The target was the DUF6545 domain-containing protein from Mycobacterium riyadhense.

Target sequence: MRKLLGALGLDPISRSWCKLQPLRQAMRTVVPEGVFGFDDDEPGRRKSELQLHHTVVEIRDAILRLRPYSREIPQHELSRFLDEPNAIPACEHAAATATLRLAHAARAKVTGATPTALAPNSAQIVASRAATLTQEAAELAALAKWWPAAYAAAESILESAIHTQANSTI

Starting sequence of the 74-residue minibinder: SSEELLKLVEKIKESIDDEVVAFRKAKILWKKAEKRGVSPKILDLIFQLLIAVFQEDKEAVKRKIEEIEEEIRR

Modelled complex:
């Protein structure tokens, strides 16, 4: 059974690889300088552990490079993202929150925001608690699930911030 | 050669306080180690080094650097 599933690309490594590809492609779009530089998009259903390593490292590199674009998200915007149209399950709120913060930084970068100097020991946008490839892949797959909703919400959040800033008085 | 990989490891050590630079150098180390066909154990150690750099765990970074150096020299 396990060898048959591997031949069809249904083994755990190949499944993890597939789950991460939407996020990997999104990261390549917003942080092209973080592309790992291996030519490992070979055709084929079965993916190697090394190909999964490359994907994980590429996503983490992009997250690291987005850190200077991190901005505070107003609490009411975060609450709205978690509760209204997405109805995100409570057990996924941490991953969805991290995804929204990442998408918010990505939107800021794409729109030309000035990167901010990082304070020493400032928190990562997306913490890593994994000790293994499998654990890292699972952490990132949880983010990948919410990326489309988060990226859309981040656009609205930045538009609202611009309007608030423009209405400020001297 | 093993000496080239060890030189890259030393450069990563020198960059431990700049996580972006250290991560980029560790990626270069991994790419060169992969092309040289080093053991799977060495590749796994380099992946763990990349994770430690991202996690900003400087003690783990130092520990993985030592483990990589020991394994390369074996």
């Amino acid at each position: 059974m396990r060898k048959l599933l591997g031949a069809l690309g249904l083994d755990p490594i190949s499944r993890s690889w597939c789950k991460l590809q939407p996020l990997r492609q999104a990261m390549r779009t917003v942080v092209p300088e973080g592309v790992f530089g291996f030519d490992d998009d070979e055709p084929g259903r079965r993916k190697s552990e090394l190909q999964l390593h490359h994907t994980v490292v590429e996503i983490r590199d992009a997250i690291l490079r987005l850190r200077p674009y991190s901005r505070e998200i107003p609490q009411h915007e975060l609450s709205r993202f978690l509760d209204e149209p997405n109805a995100i399950p409570a057990c996924e709120h941490a991953a969805a929150t991290a995804t929204l913060r990442l998408a918010h930084a990505a939107r800021a970068k794409v729109t030309g925001a000035t990167p901010t100097a990082l304070a020493p020991n400032s928190a990562q946008i997306v913490a890593s608690r994994a000790a293994t490839l499998t654990q890292e892949a699972a952490e990132l797959a949880a983010l990948a699930k919410w990326w489309p909703a988060a990226y859309a919400a981040a656009e609205s959040i930045l538009e609202s911030a611009i309007h608030t800033q423009a209405n400020s008085t001297i | 050669s093993s000496e080239e990989l060890l030189k890259l490891v030393e450069k990563i050590k020198e960059s431990i306080d700049d996580e972006v630079v250290a991560f980029r150098k560790a990626k270069i180390l991994w790419k060169k180690a992969e092309k040289r066909g080093v053991s799977p154990k060495i590749l796994d150690l380099i992946f763990q080094l990349l994770i430690a750099v991202f996690q900003e765990d400087k003690e783990a970074v130092k520990r993985k650097i030592e483990e990589i150096e020991e394994e390369i020299r074996r």

All structures here were computed, and each effect came from comparing predicted interfaces rather than from a measurement.

Introducing E19S+F23H into the binder was predicted to lower binding to the target. In the binder's second helix, E19 had leaned on target L64 and formed a salt bridge with R67, which the short serine only grazed. F23 had covered target V57, D61 and L64; histidine hydrogen-bonded to D61 but let go of V57. Either the lost charge pair or the reduced nonpolar cover could explain the decline.

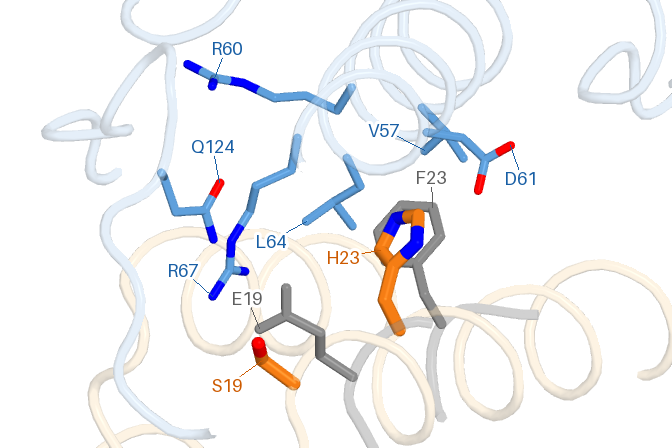
E19S+F23H near target V57, D61, L64 and R67, with old side chains in gray, new ones in orange and target residues in blue. The close-ups each come from a single predicted structure, whose polar contacts are dashed; the description keeps to bonds found in a majority of the models.

The E19K+K31H variant lost predicted affinity against the parent sequence, still the starting design. Lysine at binder position 19 kept the L64 contact but put a positive charge beside target R67, probably turning attraction into repulsion. Binder K31 had touched target F38 and hydrogen-bonded to the G37 backbone, whereas histidine rested against F36 instead.

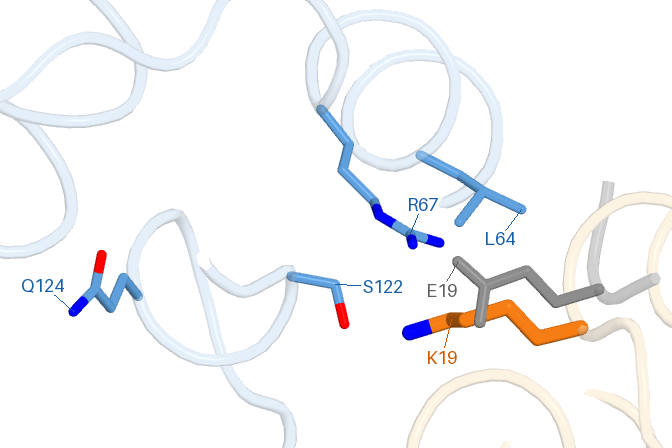
E19K with target L64, R67, S122 and Q124.

L50Q+E56R likely made a much looser binder than the parent sequence. Binder L50, in the third helix, had sat against target V57, and binder E56, in the following loop, had paired with R67 and hydrogen-bonded to Q124. The candidate could not be placed reliably on the target, so its new contacts were unknown. Making a hydrophobic contact polar and reversing a charge near R67 were both plausible causes.

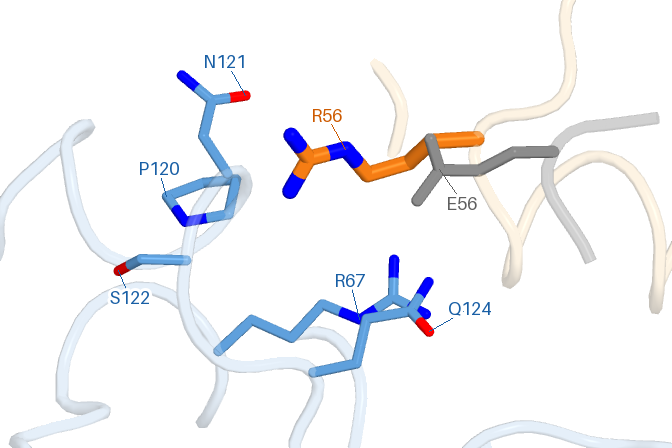
E56R with target R67, S122 and Q124.

Candidate V20Q+E34R, modelled against the target, showed a loss in affinity. Glutamine at binder position 20 touched target L64 as valine had. Arginine at 34 kept the contact with target L50 and reached F38, but gave up the glutamate's hydrogen bond to target H54. That bond may have mattered, although the swaps were not tested separately.

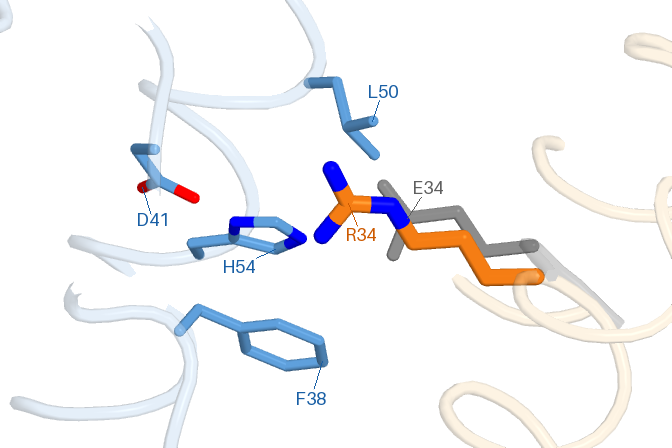
E34R with target F38, L50 and H54.

Introducing D44S+I51M was predicted to raise binding greatly. Both swaps lay in the binder's third helix, where neither aspartate nor serine at 44 made lasting contact with the target. I51 had touched target E136, and the longer, flexible methionine reached R60 as well, perhaps fitting along its aliphatic stem. The backbone of binder F54 also gained a hydrogen bond to R67. Methionine offered the more visible explanation, but an indirect effect of removing the charge at 44 remained possible. This candidate became the parent sequence.

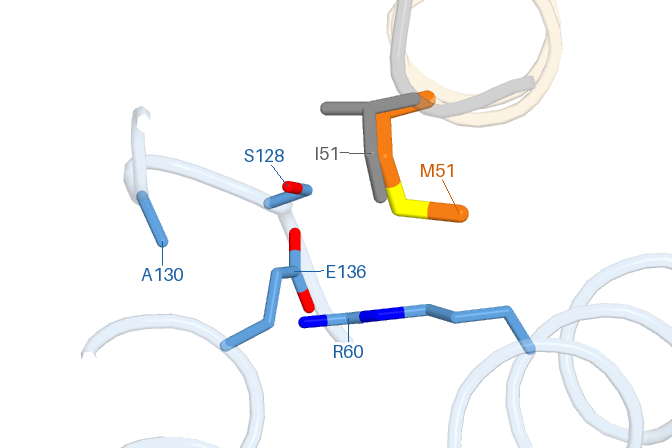
I51M with target R60, S128, A130 and E136.

The F23I+Q55H variant lost affinity in the prediction. Binder F23 had spanned target V57, R60, D61 and L64, while isoleucine reached only L64. Histidine at 55 stayed against target S128, touched R60 and traded glutamine's hydrogen bond to S128 for one to E136. Binder V20 also slipped off L64, suggesting that the smaller side chain at 23 left this patch poorly filled.

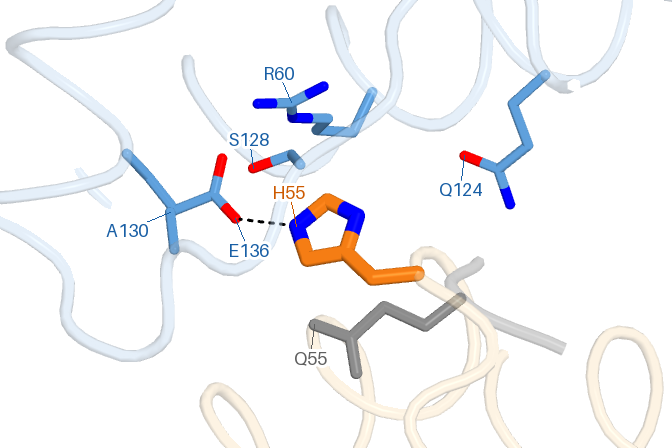
Q55H with target R60, S128 and E136.

K27N+F54A likely loosened binding a great deal. Asparagine at binder position 27 stayed near target F36 and V57 but lost lysine's salt bridge to D61. Binder F54 had nestled among target R60, I63, L64, R67 and V126, whereas alanine merely brushed R60 and L64. The binder shifted on the target, as might be expected after removing both a charge pair and a large ring.

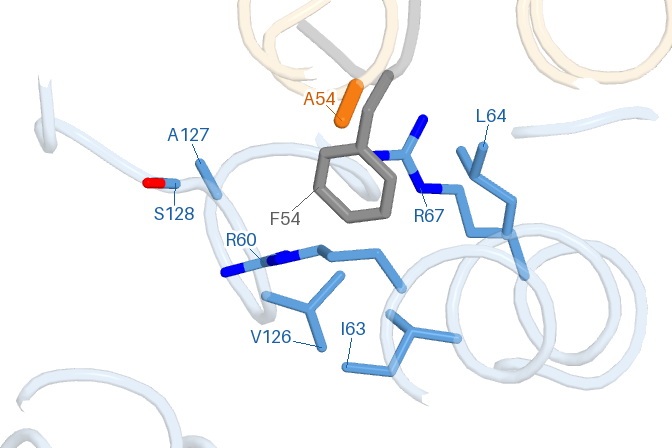
F54A with target R60, I63, L64, R67 and V126.

For K31V+F54E, the computed result was a loss in affinity. Valine at binder position 31 kept the contacts with target F36 and F38 but could not replace lysine's hydrogen bond to the G37 backbone. Glutamate at 54 formed a salt bridge with target R60 while abandoning I63, L64, R67 and V126. The new charge pair apparently did not make up for what the two swaps removed.

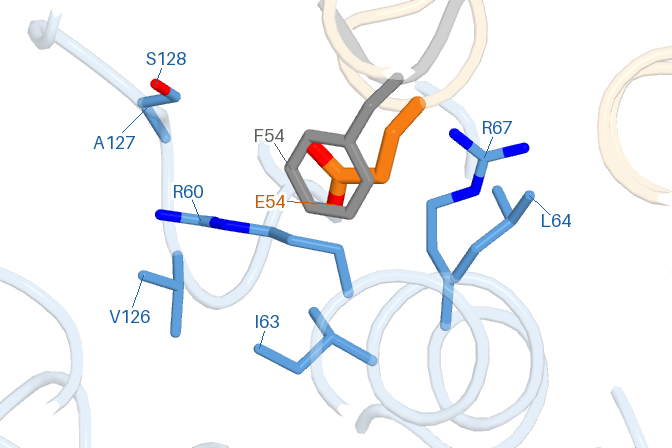
F54E with target R60, I63, L64, R67 and V126.

Introducing Q55K was predicted to raise binding. At the end of the binder's third helix, glutamine had touched and hydrogen-bonded to target S128. Lysine still lay against S128 but donated a hydrogen bond to the backbone of A130. With only one swap, the gain belonged to this position, perhaps because a long side chain ending in a charged amine suited a backbone carbonyl in the target loop. Q55K joined the parent sequence.

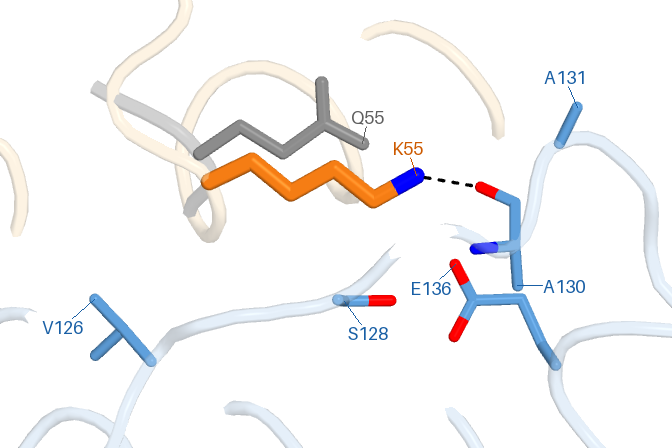
Q55K with target S128, A130 and E136.

The W30Y+F54Y variant gained predicted affinity. Tyrosine at binder position 30 stayed against target H53 and H54, exchanged tryptophan's contacts with F38 and L50 for F36, and hydrogen-bonded to H53 instead of H54. Tyrosine at 54 preserved the ring's contacts with target R60, I63, L64 and S128, adding a hydrogen bond to the V126 backbone and another from its own backbone to Q124. Binder L43 also met target L50. Keeping aromatic bulk while adding hydroxyl groups seemed to suit these partly polar sites, though neither swap could be credited alone. Both were carried forward.

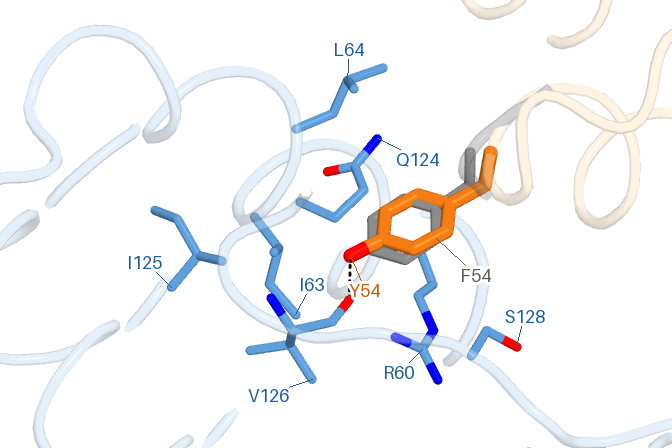
F54Y with target R60, I63, L64, Q124, V126 and S128.

Y30R+Y54R likely made the binder far looser than this new parent sequence. Arginine at 30 left target F36, H53 and H54 and touched only F38. Arginine at 54 paired with target D61, but came close to the positive R65 and lost R60 and I63. The binder moved, breaking the bridge between its E19 and target R67. Flexible, charged side chains appeared to be poor substitutes for the rings.

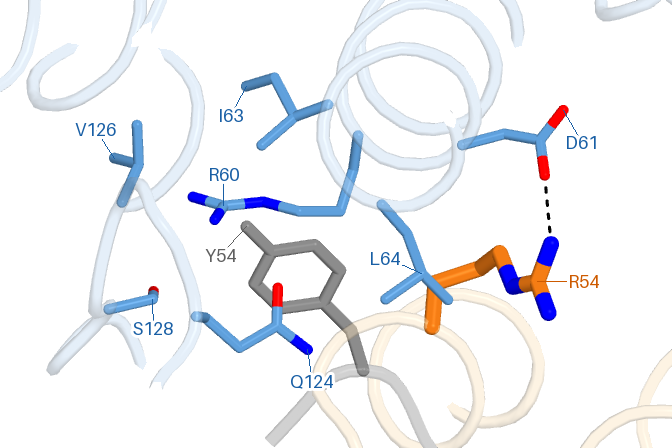
Y54R with target R60, D61, I63, L64 and V126.

Candidate K27Y+K55I showed a large loss in modelled affinity. Binder K27 had formed a salt bridge with target D61 and a hydrogen bond to the G34 backbone, despite lying near the like-charged R65. Tyrosine made neither, resting against V35 and V57. Isoleucine at 55 still touched target S128 but could not bond to the A130 backbone. Each swap removed an amine with a specific partner, which probably explained the drop.

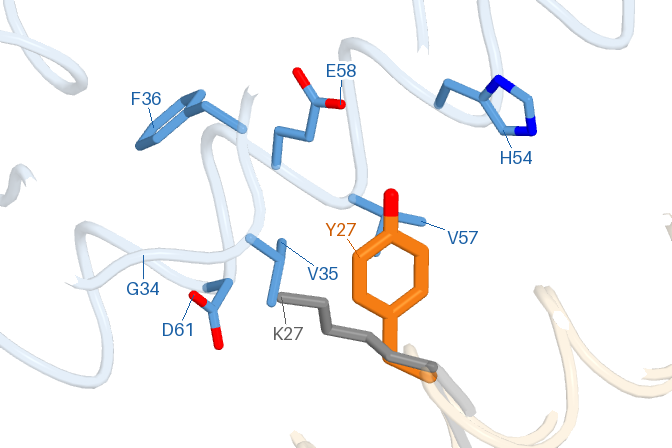
K27Y with target G34, V35, F36, V57 and D61.

Introducing F23T was predicted to lower binding. Threonine scarcely reached target L64 and left V57, R60 and D61 altogether. Binder V20 and K27 lost contacts too, and new ones from binder M51 to V57 and Y54 to D61 evidently did not compensate. This lone swap showed that phenylalanine served better than a small polar residue, probably by covering more of the target helix.

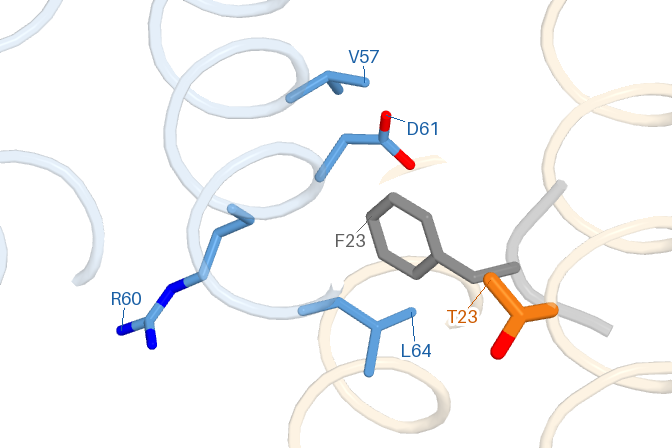
F23T with target V57, R60, D61 and L64.

The F47S+Y54D variant lost a great deal of predicted affinity. Binder F47 had sat among target H53, V56, V57 and L133, and binder Y54 had occupied the site around I63 and L64. No trustworthy arrangement emerged for this complex, so the new contacts could not be read. Replacing both rings with short polar side chains presumably removed too much hydrophobic surface.

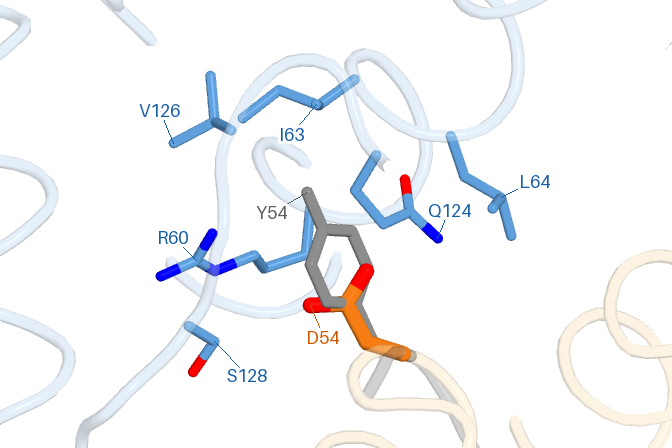
Y54D laid onto the parent sequence's pose, with target R60, I63, L64, Q124, V126 and S128.

F23E+E56I likely made the binder neither appreciably tighter nor looser. Glutamate at 23 kept the contact with target L64 and formed a salt bridge with R65, although it sat near the negative D61. Isoleucine at 56 replaced the salt bridge to target R67 with nonpolar contacts to R67 and V126. Gains and losses may have cancelled, so a ring at 23 was not indispensable in this combination. The parent sequence was retained.

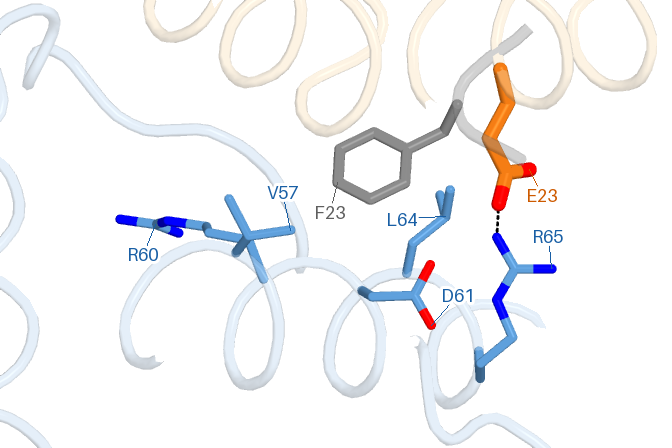
F23E with target V57, R60, D61, L64 and R65.

Candidate V20T+E34D showed essentially no change in computed affinity, and the parent sequence stayed. Threonine at binder position 20 lost valine's contact with target L64. The shorter aspartate at 34 still touched target F38 but no longer bonded to H54. Both lost contacts therefore seemed dispensable, and the missing H54 bond alone became a weak explanation for the earlier V20Q+E34R result.

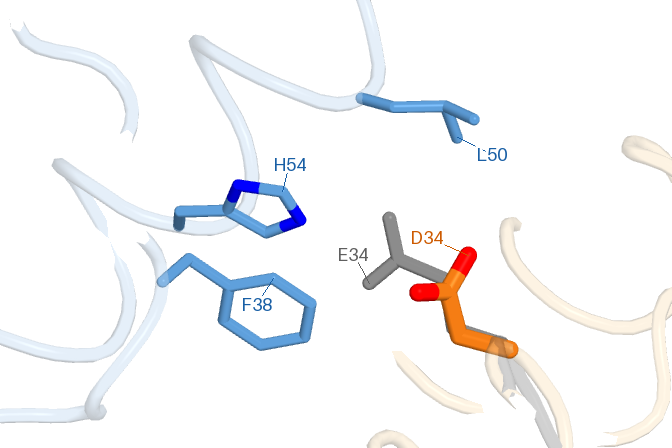
E34D with target F38, L50 and H54.

Introducing E34D+F47Q was predicted to lower binding sharply. Aspartate at binder position 34 now made no persistent contact. Glutamine at 47 kept target H53 but lost the hydrophobic V56, V57 and L133, while binder K27 and Y30 each lost hydrogen bonding. Since E34D had been tolerated alongside V20T, losing the ring at 47 was the likelier cause.

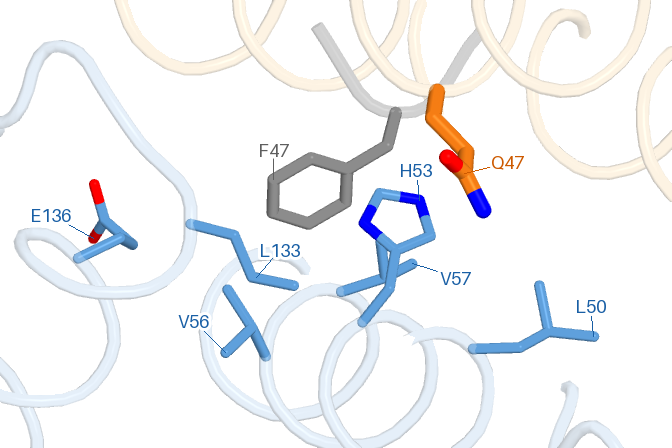
F47Q with target H53, V56, V57 and L133.

The best design overall carried W30Y+D44S+I51M+F54Y+Q55K. It was predicted to bind far better than the starting design, with a confidently modelled interface.

Final sequence: SSEELLKLVEKIKESIDDEVVAFRKAKILYKKAEKRGVSPKILSLIFQLLMAVYKEDKEAVKRKIEEIEEEIRR

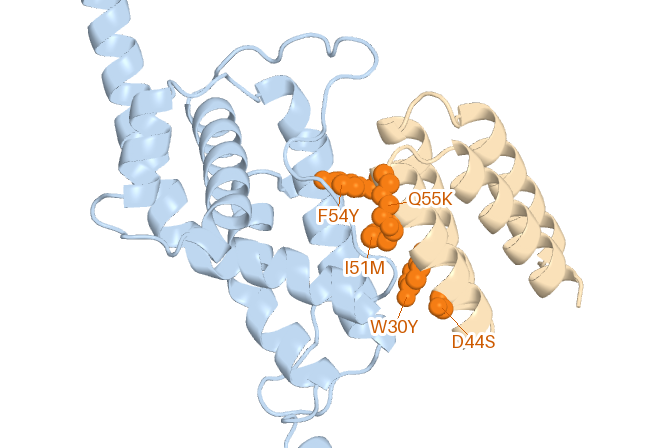
The whole final complex, with the target in pale blue, the binder in pale orange and side chains that differ from the start as orange spheres.

The predictions favored a binder that laid aromatic rings along the target helix running from L50 to R67: phenylalanine at binder position 47 against target V56, V57 and L133, tyrosine at 54 by I63 and L64, and tyrosine at 30 by H53 and H54. Phenylalanine also suited position 23, though glutamate was tolerated there together with E56I. Methionine at 51, reaching target R60 and E136, was favored in combination with serine at 44.

Around these, the predictions favored lysine at binder position 27 for target D61, lysine at 55 for the A130 backbone, and glutamate at 19 for R67. Positions 20 and 34 tolerated conservative swaps. The changes to avoid, mostly judged from paired swaps, were small or charged replacements for the rings at 47 and 54, arginine at 30, a small residue at 23, removal of the lysines at 27 and 55, and positive charges facing target R67.